Researcher: The target is a bacterial methylated-DNA--protein-cysteine methyltransferase, with this sequence: MIFRTQFSTVLGEMSAAATEQGVCFLEFTEDNRREDTLQLVSSRLKMAVTDGNHPQLALLESQLQDYFAGKRMIFTVPLVLPGTPFQQKVWDALLSVPFGSTVTYSMLAVSLSSPRAVRAVGRANGMNPVSVLVPCHRVTGKNGELTGYAGGTDRKAWLLAHEKQVKGASA

The starting design is a 66-residue minibinder: SIEELAQELKRMIFLLKILKNYAKALRDKDDDDDNDKEIKKITKKIEKLKEKLHDVYERYEKAKKQ

The predicted pose of the binder on its target:
Amino acid sequence: MIFRTQFSTVLGEMSAAATEQGVCFLEFTEDNRREDTLQLVSSRLKMAVTDGNHPQLALLESQLQDYFAGKRMIFTVPLVLPGTPFQQKVWDALLSVPFGSTVTYSMLAVSLSSPRAVRAVGRANGMNPVSVLVPCHRVTGKNGELTGYAGGTDRKAWLLAHEKQVKGASA
Amino acid sequence: SIEELAQELKRMIFLLKILKNYAKALRDKDDDDDNDKEIKKITKKIEKLKEKLHDVYERYEKAKKQ
């Protein structure tokens, strides 16, 4: 079973889902561009979705509140990220981009030994099923362009500014 | 906090690898002025990251001794 709940953040309402093995879905509820993402996750895991809380979702909510309050830079809640092998490579690389840092799409493509796959990296980045925790907001264009974020460029800018402010204050 | 410092170190080392690999790719591609400017920017980022990495490493080692 995939358990689904909603909770509030400073950037709006989020919808989240988890299995016994970990969080598999997190997106902003008002963003209807990716409403099919949870159905794709359900299909890939071959697991039905039900409404309800779960210990993994309670942990997720607690860690997100700490992140938005500037008290947490690293998430420890387990993740389950169903996707193509290429998508999983991109998302795994994203998980290693530090809080308060960014890389470009080209840098990421080179790091994956796929230097000509910049557009495919961008598409995989945008198809990230677990926003914030898989830090697709930490990938920018060559000159810092904020395109390619499923939650919208305003939210991406906010997350980047938040992380820089928190990192600078803790230094 | 020891575990958080260790995770920060791991991610900073990964980012350093990304930046170094990209700078190498630019140097191998061709020799124009736009690449030279970008390589200089990345080299500055690498040096700043090395300084931060050293600081985090010292904090990590101090935390281990407690």

Where does it sit?

Modeller: Its first helix lies across target Ile74, Ala93, Ser96, Pro98, Val103, Met107 and Val110, and its second helix also reaches Met107. Residues numbered up to 66 here are the binder's, and higher numbers are the target's. All structures and binding effects are computed rather than measured, so they may be mistaken.

Researcher: What happens in the first trial, p.Arg11Met + p.Asn21Phe + p.Tyr22Leu?

Modeller: It is predicted to impair binding severely. In the starting design, Arg11 lies against target Ile74, Ser96 and Pro98 and hydrogen-bonds to the Leu95 backbone. Asn21 grazes Val110, while Tyr22 covers Ser106, Met107 and Val110. The variant cannot be placed reliably, and the three effects cannot be separated. The start remains the incumbent, the best design so far, on which each trial builds.

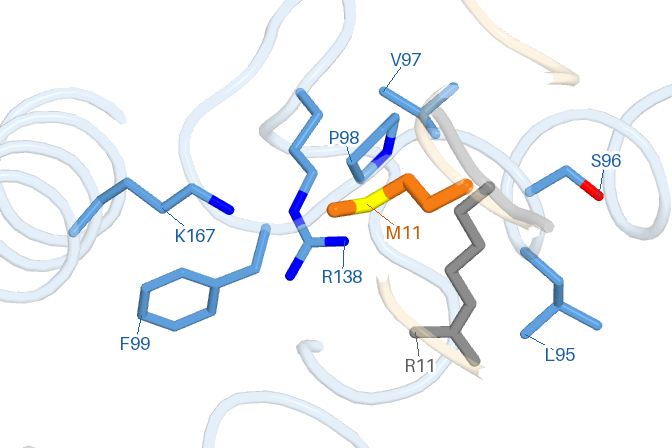
Binder p.Arg11Met is overlaid on the earlier pose near target Leu95, Ser96 and Pro98, with the old side chain gray, the new one orange and target residues blue. Here and below, any dashes link polar atoms that lie close in one sampled model; the text goes by what most predictions agree on, which may be fewer bonds.

Researcher: What about p.Leu15Asn alone?

Modeller: This too is predicted to impair binding greatly. Leu15 rests on target Pro98, and with asparagine there is no dependable bound arrangement. A polar amide is probably a poor partner for proline's nonpolar ring.

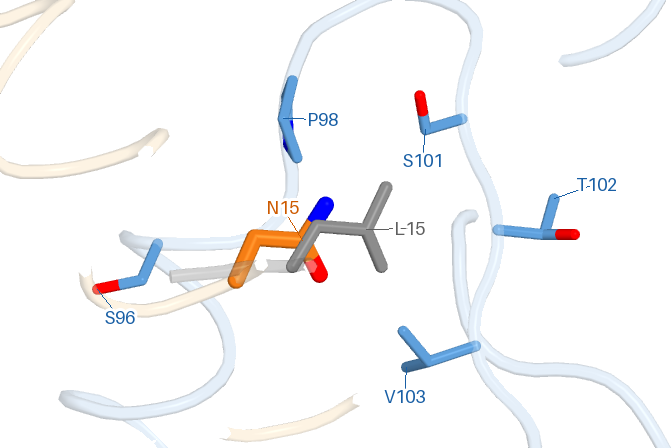
Binder p.Leu15Asn is shown beside target Pro98, Ser101 and Val103.

Researcher: And p.Leu15Arg?

Modeller: Predicted binding is again sharply impaired, with no trustworthy pose. Arginine brings length and charge to the spot where leucine meets target Pro98. The two single changes suggest that this position needs hydrophobic character, since burying a polar group costs its interactions with water.

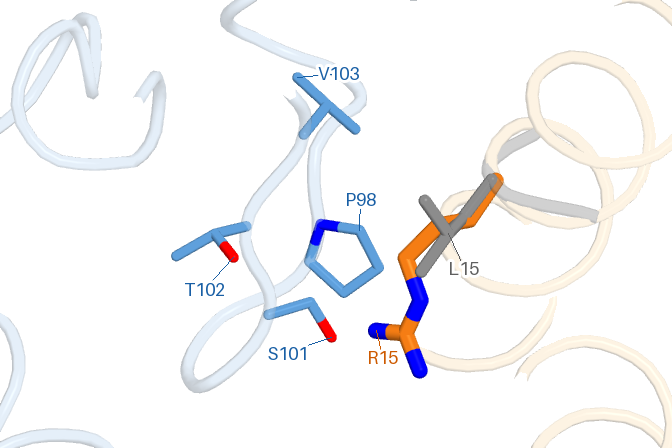
Binder p.Leu15Arg is overlaid on the earlier pose beside target Pro98, Thr102 and Val103.

Researcher: How does p.Met12Tyr + p.Leu19Tyr fare?

Modeller: The pair is predicted to improve binding and becomes the incumbent. Met12 only brushes target Pro98, whereas Tyr12 settles against it and hydrogen-bonds to Lys167. Tyr19 keeps leucine's contact with target Met107 and adds a hydrogen bond to the Thr102 backbone. Each tyrosine offers a ring for packing and a hydroxyl for a polar neighbour, though either could supply most of the gain.

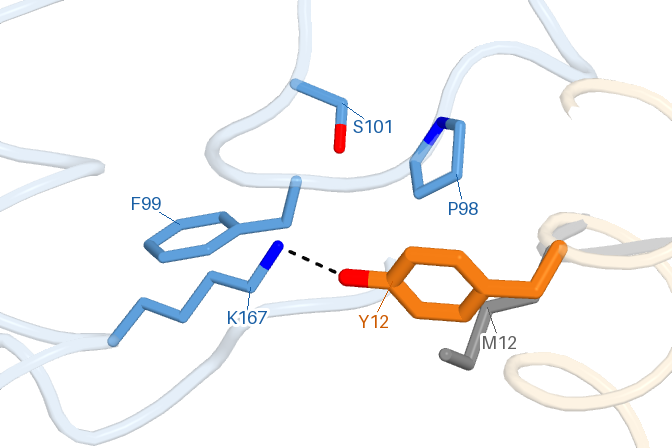
Binder p.Met12Tyr appears with target Pro98 and Lys167.

Researcher: What does p.Glu8Gln + p.Tyr12Phe + p.Glu38Tyr do?

Modeller: It is predicted to impair binding. Phe12 still meets target Pro98 but lacks the hydroxyl for Lys167. On the second helix, Tyr38 stays against target Lys142 and hydrogen-bonds to Asn143, but gives up glutamate's salt bridge to Lys142. Position 8 skims Ile74 either way. The lost polar links are plausible causes, and the incumbent stands.

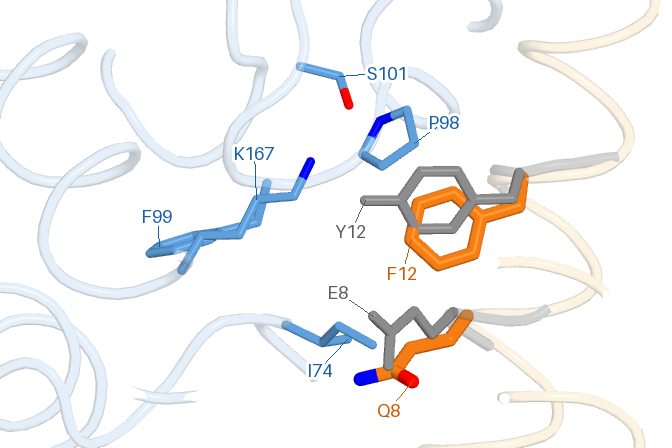
Binder p.Tyr12Phe + p.Glu8Gln is drawn with target Ile74, Pro98 and Lys167.

Researcher: And p.Arg11Ile + p.Tyr19Glu + p.Lys52Glu?

Modeller: The prediction is a large impairment, without a credible pose. The changes replace Arg11 at target Ile74, Ser96 and Pro98, remove the Tyr19 ring from Met107, and reverse the charge of Lys52, which hardly reaches Lys167. A carboxylate beside nonpolar Met107 may be costly, but this trial doesn't isolate it.

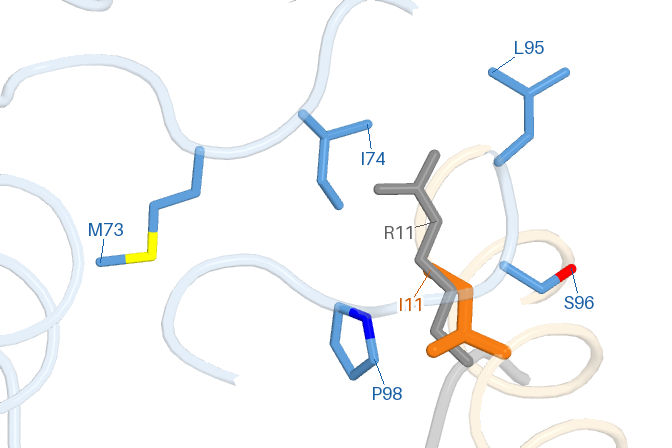
Binder p.Arg11Ile is shown near target Ile74, Ser96 and Pro98.

Researcher: What comes of p.Tyr22Asp?

Modeller: On its own, it is predicted to impair binding drastically. Tyr22 spans target Ser106, Met107 and Val110, and the aspartate variant has no convincing placement. A short, charged side chain presumably cannot cover this largely nonpolar patch of helix.

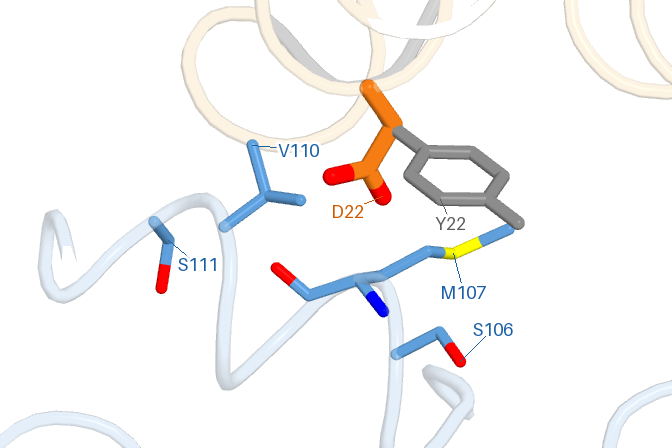
Binder p.Tyr22Asp is overlaid on the earlier pose by target Ser106, Met107 and Val110.

Researcher: How about p.Arg11Gln?

Modeller: That change is predicted to improve binding and is carried forward. The incumbent's Arg11 sits near target Arg138, another positive charge. Gln11 gives up Ile74 but keeps Ser96 and Pro98, and hydrogen-bonds to the Leu95 backbone, as arginine does in the starting design. Binder Glu4 also gains a salt bridge to target Arg72. A neutral amide probably relieves repulsion while still satisfying the backbone.

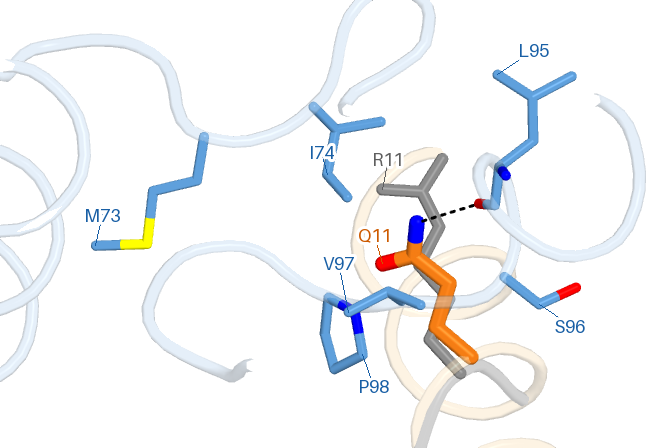
Binder p.Arg11Gln appears beside target Leu95, Ser96 and Pro98.

Researcher: What follows from p.Gln11Phe + p.Tyr22Val?

Modeller: Binding is predicted to be heavily impaired. The binder shifts, with Phe11 lying against target Val97, Pro98, Ser101 and Val103 and making no bond to Leu95. Val22 scarcely reaches Val110. New contacts form at target Ser96 and Ser111, but Tyr12 loses Pro98 and Lys167, and the Glu4 salt bridge breaks. The new packing apparently cannot make up for the lost anchors.

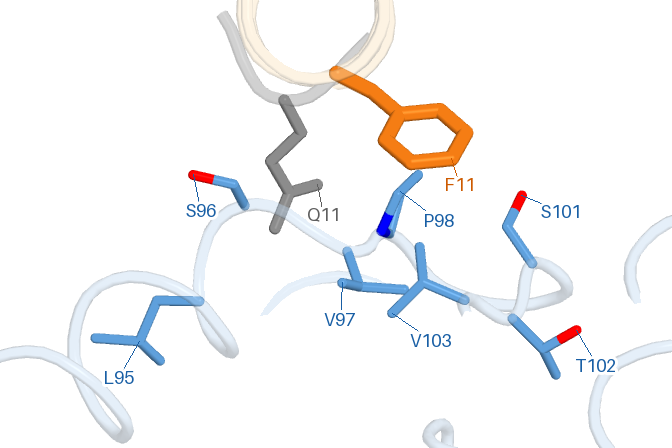
Binder p.Gln11Phe is drawn among target Val97, Pro98, Ser101 and Val103.

Researcher: And p.Gln11Glu + p.Glu38Met + p.Lys52Glu?

Modeller: This combination is predicted to impair binding. Glu11 retains target Ser96 and Pro98 but loses the Leu95 bond, as expected of a carboxylate with no hydrogen to donate to a backbone carbonyl. Met38 leaves target Lys142, and binder Ile42 comes off Met107. Glu52 removes a like charge near Lys167 but finds no lasting partner.

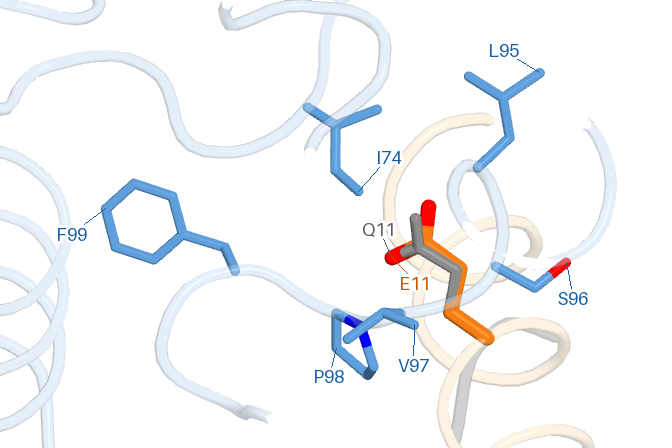
Binder p.Gln11Glu is shown with target Leu95, Ser96 and Pro98.

Researcher: What does p.Glu8Gln do by itself?

Modeller: It impairs predicted binding. In this incumbent, Glu8 forms a salt bridge with target Lys167, while Gln8 only grazes Met73 and Ile74. The bridge from binder Glu4 to Arg72 also disappears. Losing these charge pairs is the likely cost.

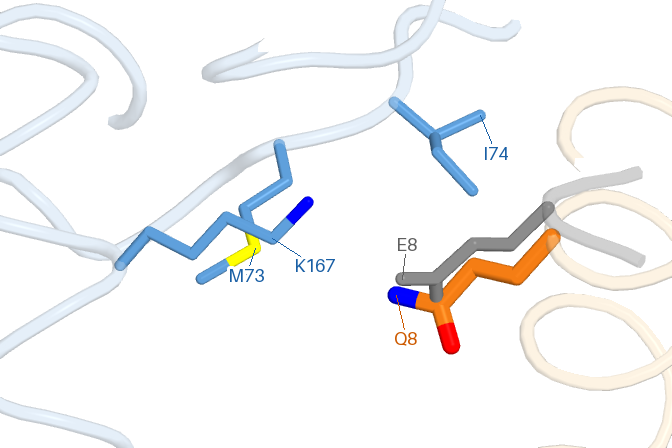
Binder p.Glu8Gln appears with target Met73, Ile74 and Lys167.

Researcher: How does p.Tyr12Arg + p.Leu15Phe + p.Ile42Tyr fare?

Modeller: It is predicted to impair binding severely, leaving no reliable pose. Tyr12 and Leu15 both lie on target Pro98, and Ile42 meets Met107. Arg12 may repel Lys167, and the larger rings may crowd their neighbours, but neither effect is isolated.

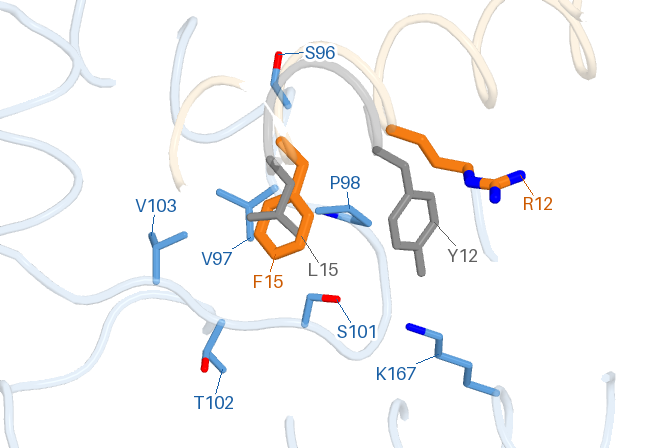
Binder p.Leu15Phe + p.Tyr12Arg is shown near target Pro98, Val103 and Lys167.

Researcher: What about p.Glu8Gln + p.Asp34Glu + p.Lys52Asp?

Modeller: Together they are predicted to improve binding, and all three enter the incumbent. Asp52 turns a like-charge encounter with target Lys167 into a salt bridge, and Gln8 now rests against Ile74. Position 34 has no stable target contact, and binder Ala25 loses Val110. Since p.Glu8Gln alone is unfavorable, Asp52 may be replacing Glu8 as the partner of Lys167, though its share is not isolated.

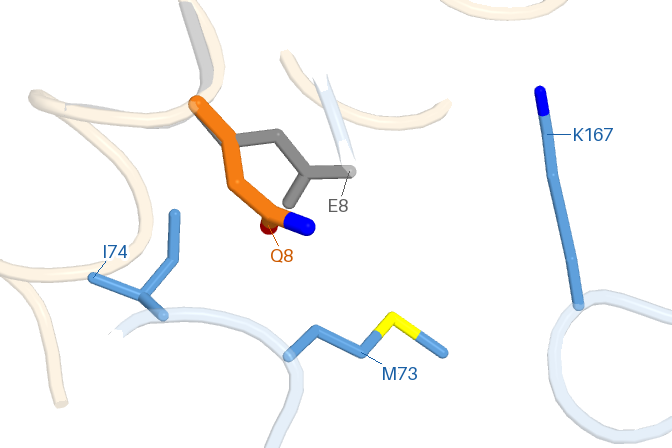
Binder p.Glu8Gln is drawn beside target Met73, Ile74 and Lys167.

Researcher: And p.Glu4Leu + p.Glu58Arg?

Modeller: Predicted binding is about unchanged, so the incumbent stays. Leu4 keeps target Ile74 but loses Thr76 and the Arg72 salt bridge, suggesting that bridge is dispensable. Position 58 has no lasting contact.

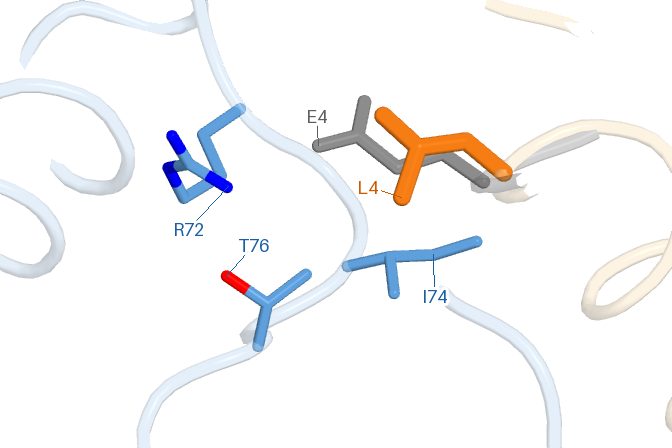
Binder p.Glu4Leu appears with target Arg72, Ile74 and Thr76.

Researcher: What does p.Ile18Met + p.Asn21Ala + p.Asp55Arg do?

Modeller: It is predicted to be roughly neutral and is not kept. Met18 retains target Val103 and Ser111 while trading Met107 for Leu108, apparently a comparable hydrophobic fit. Position 21 still grazes Val110, and 55 has no steady partner.

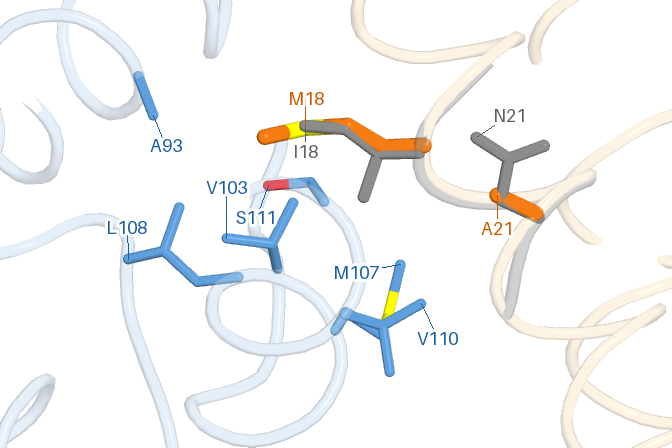
Binder p.Ile18Met + p.Asn21Ala is shown with target Val103, Met107, Leu108 and Val110.

Researcher: How about p.Gln7Val + p.Tyr19His + p.Tyr22Leu?

Modeller: A large impairment is predicted. Val7 keeps target Ile74, but His19 and Leu22 lose the tyrosines' contacts around Met107. The binder shifts, separating Tyr12 from Pro98, Ile42 from Met107 and Asp52 from Lys167. One or both replaced tyrosines probably steady the whole pose.

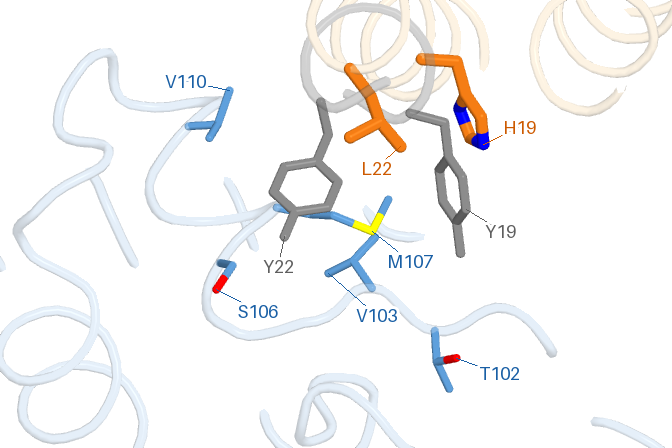
Binder p.Tyr22Leu + p.Tyr19His is drawn with target Thr102, Met107 and Val110.

Researcher: And p.His54Ala + p.Arg59Lys?

Modeller: These make little difference to predicted binding and are not retained. Neither original residue engages the target steadily, and Lys59 merely brushes Ser170.

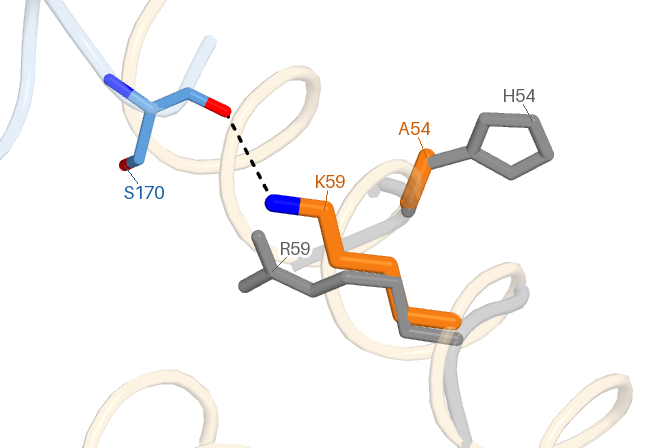
Binder p.Arg59Lys + p.His54Ala appears with target Ser170.

Researcher: What comes of p.Phe14Tyr + p.Leu15Tyr + p.Glu38Arg?

Modeller: It is predicted to impair binding. Tyr14 keeps target Ala93 and Ser96. Tyr15 packs more broadly around Pro98 and hydrogen-bonds to the Thr102 backbone, but Tyr19 loses its own bond there. Arg38 replaces a salt bridge with a like charge beside target Lys142, and the Ile42 and Asp52 contacts disappear. These losses seem to outweigh the added packing.

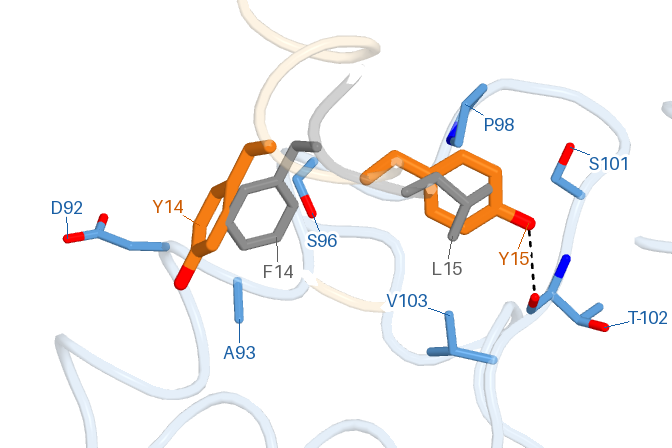
Binder p.Leu15Tyr + p.Phe14Tyr is shown with target Ala93, Ser96, Pro98 and Thr102.

Researcher: Which design is best overall?

Modeller: It carries p.Glu8Gln + p.Arg11Gln + p.Met12Tyr + p.Leu19Tyr + p.Asp34Glu + p.Lys52Asp and is predicted to bind far better than the start, with a confidently modelled interface. Its sequence is: SIEELAQQLKQYIFLLKIYKNYAKALRDKDDDDENDKEIKKITKKIEKLKEDLHDVYERYEKAKKQ

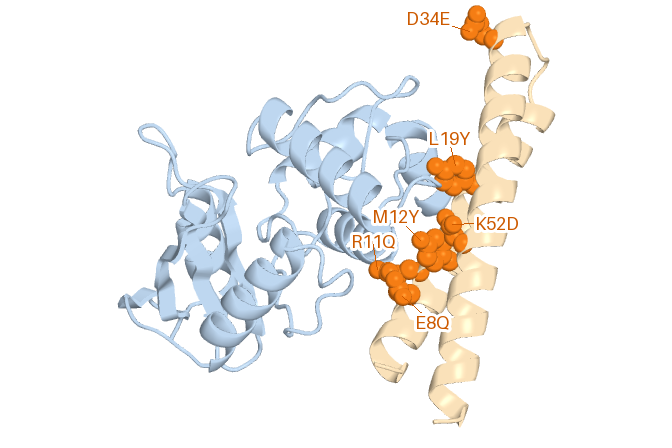
The final complex has the target in pale blue and the binder in pale orange, with side chains that differ from the start as orange spheres.

Researcher: What does this target want from a binder?

Modeller: The predictions favor a hydrophobic first-helix face, with Phe14 on target Ala93, Leu15 on Pro98, isoleucine or methionine at 18 on Val103, and Tyr22 across Met107 and Val110. Around it they favor neutral hydrogen bonders: Gln11 for the Leu95 backbone, Tyr12 for Lys167 and Tyr19 for the Thr102 backbone. On the second helix, acidic Glu38 and Asp52 suit target Lys142 and Lys167. The predictions disfavor asparagine or arginine at 15, smaller replacements for the tyrosines at 19 and 22, leaving Lys167 without an acidic partner, and positive charges facing target Arg138, Lys142 or Lys167.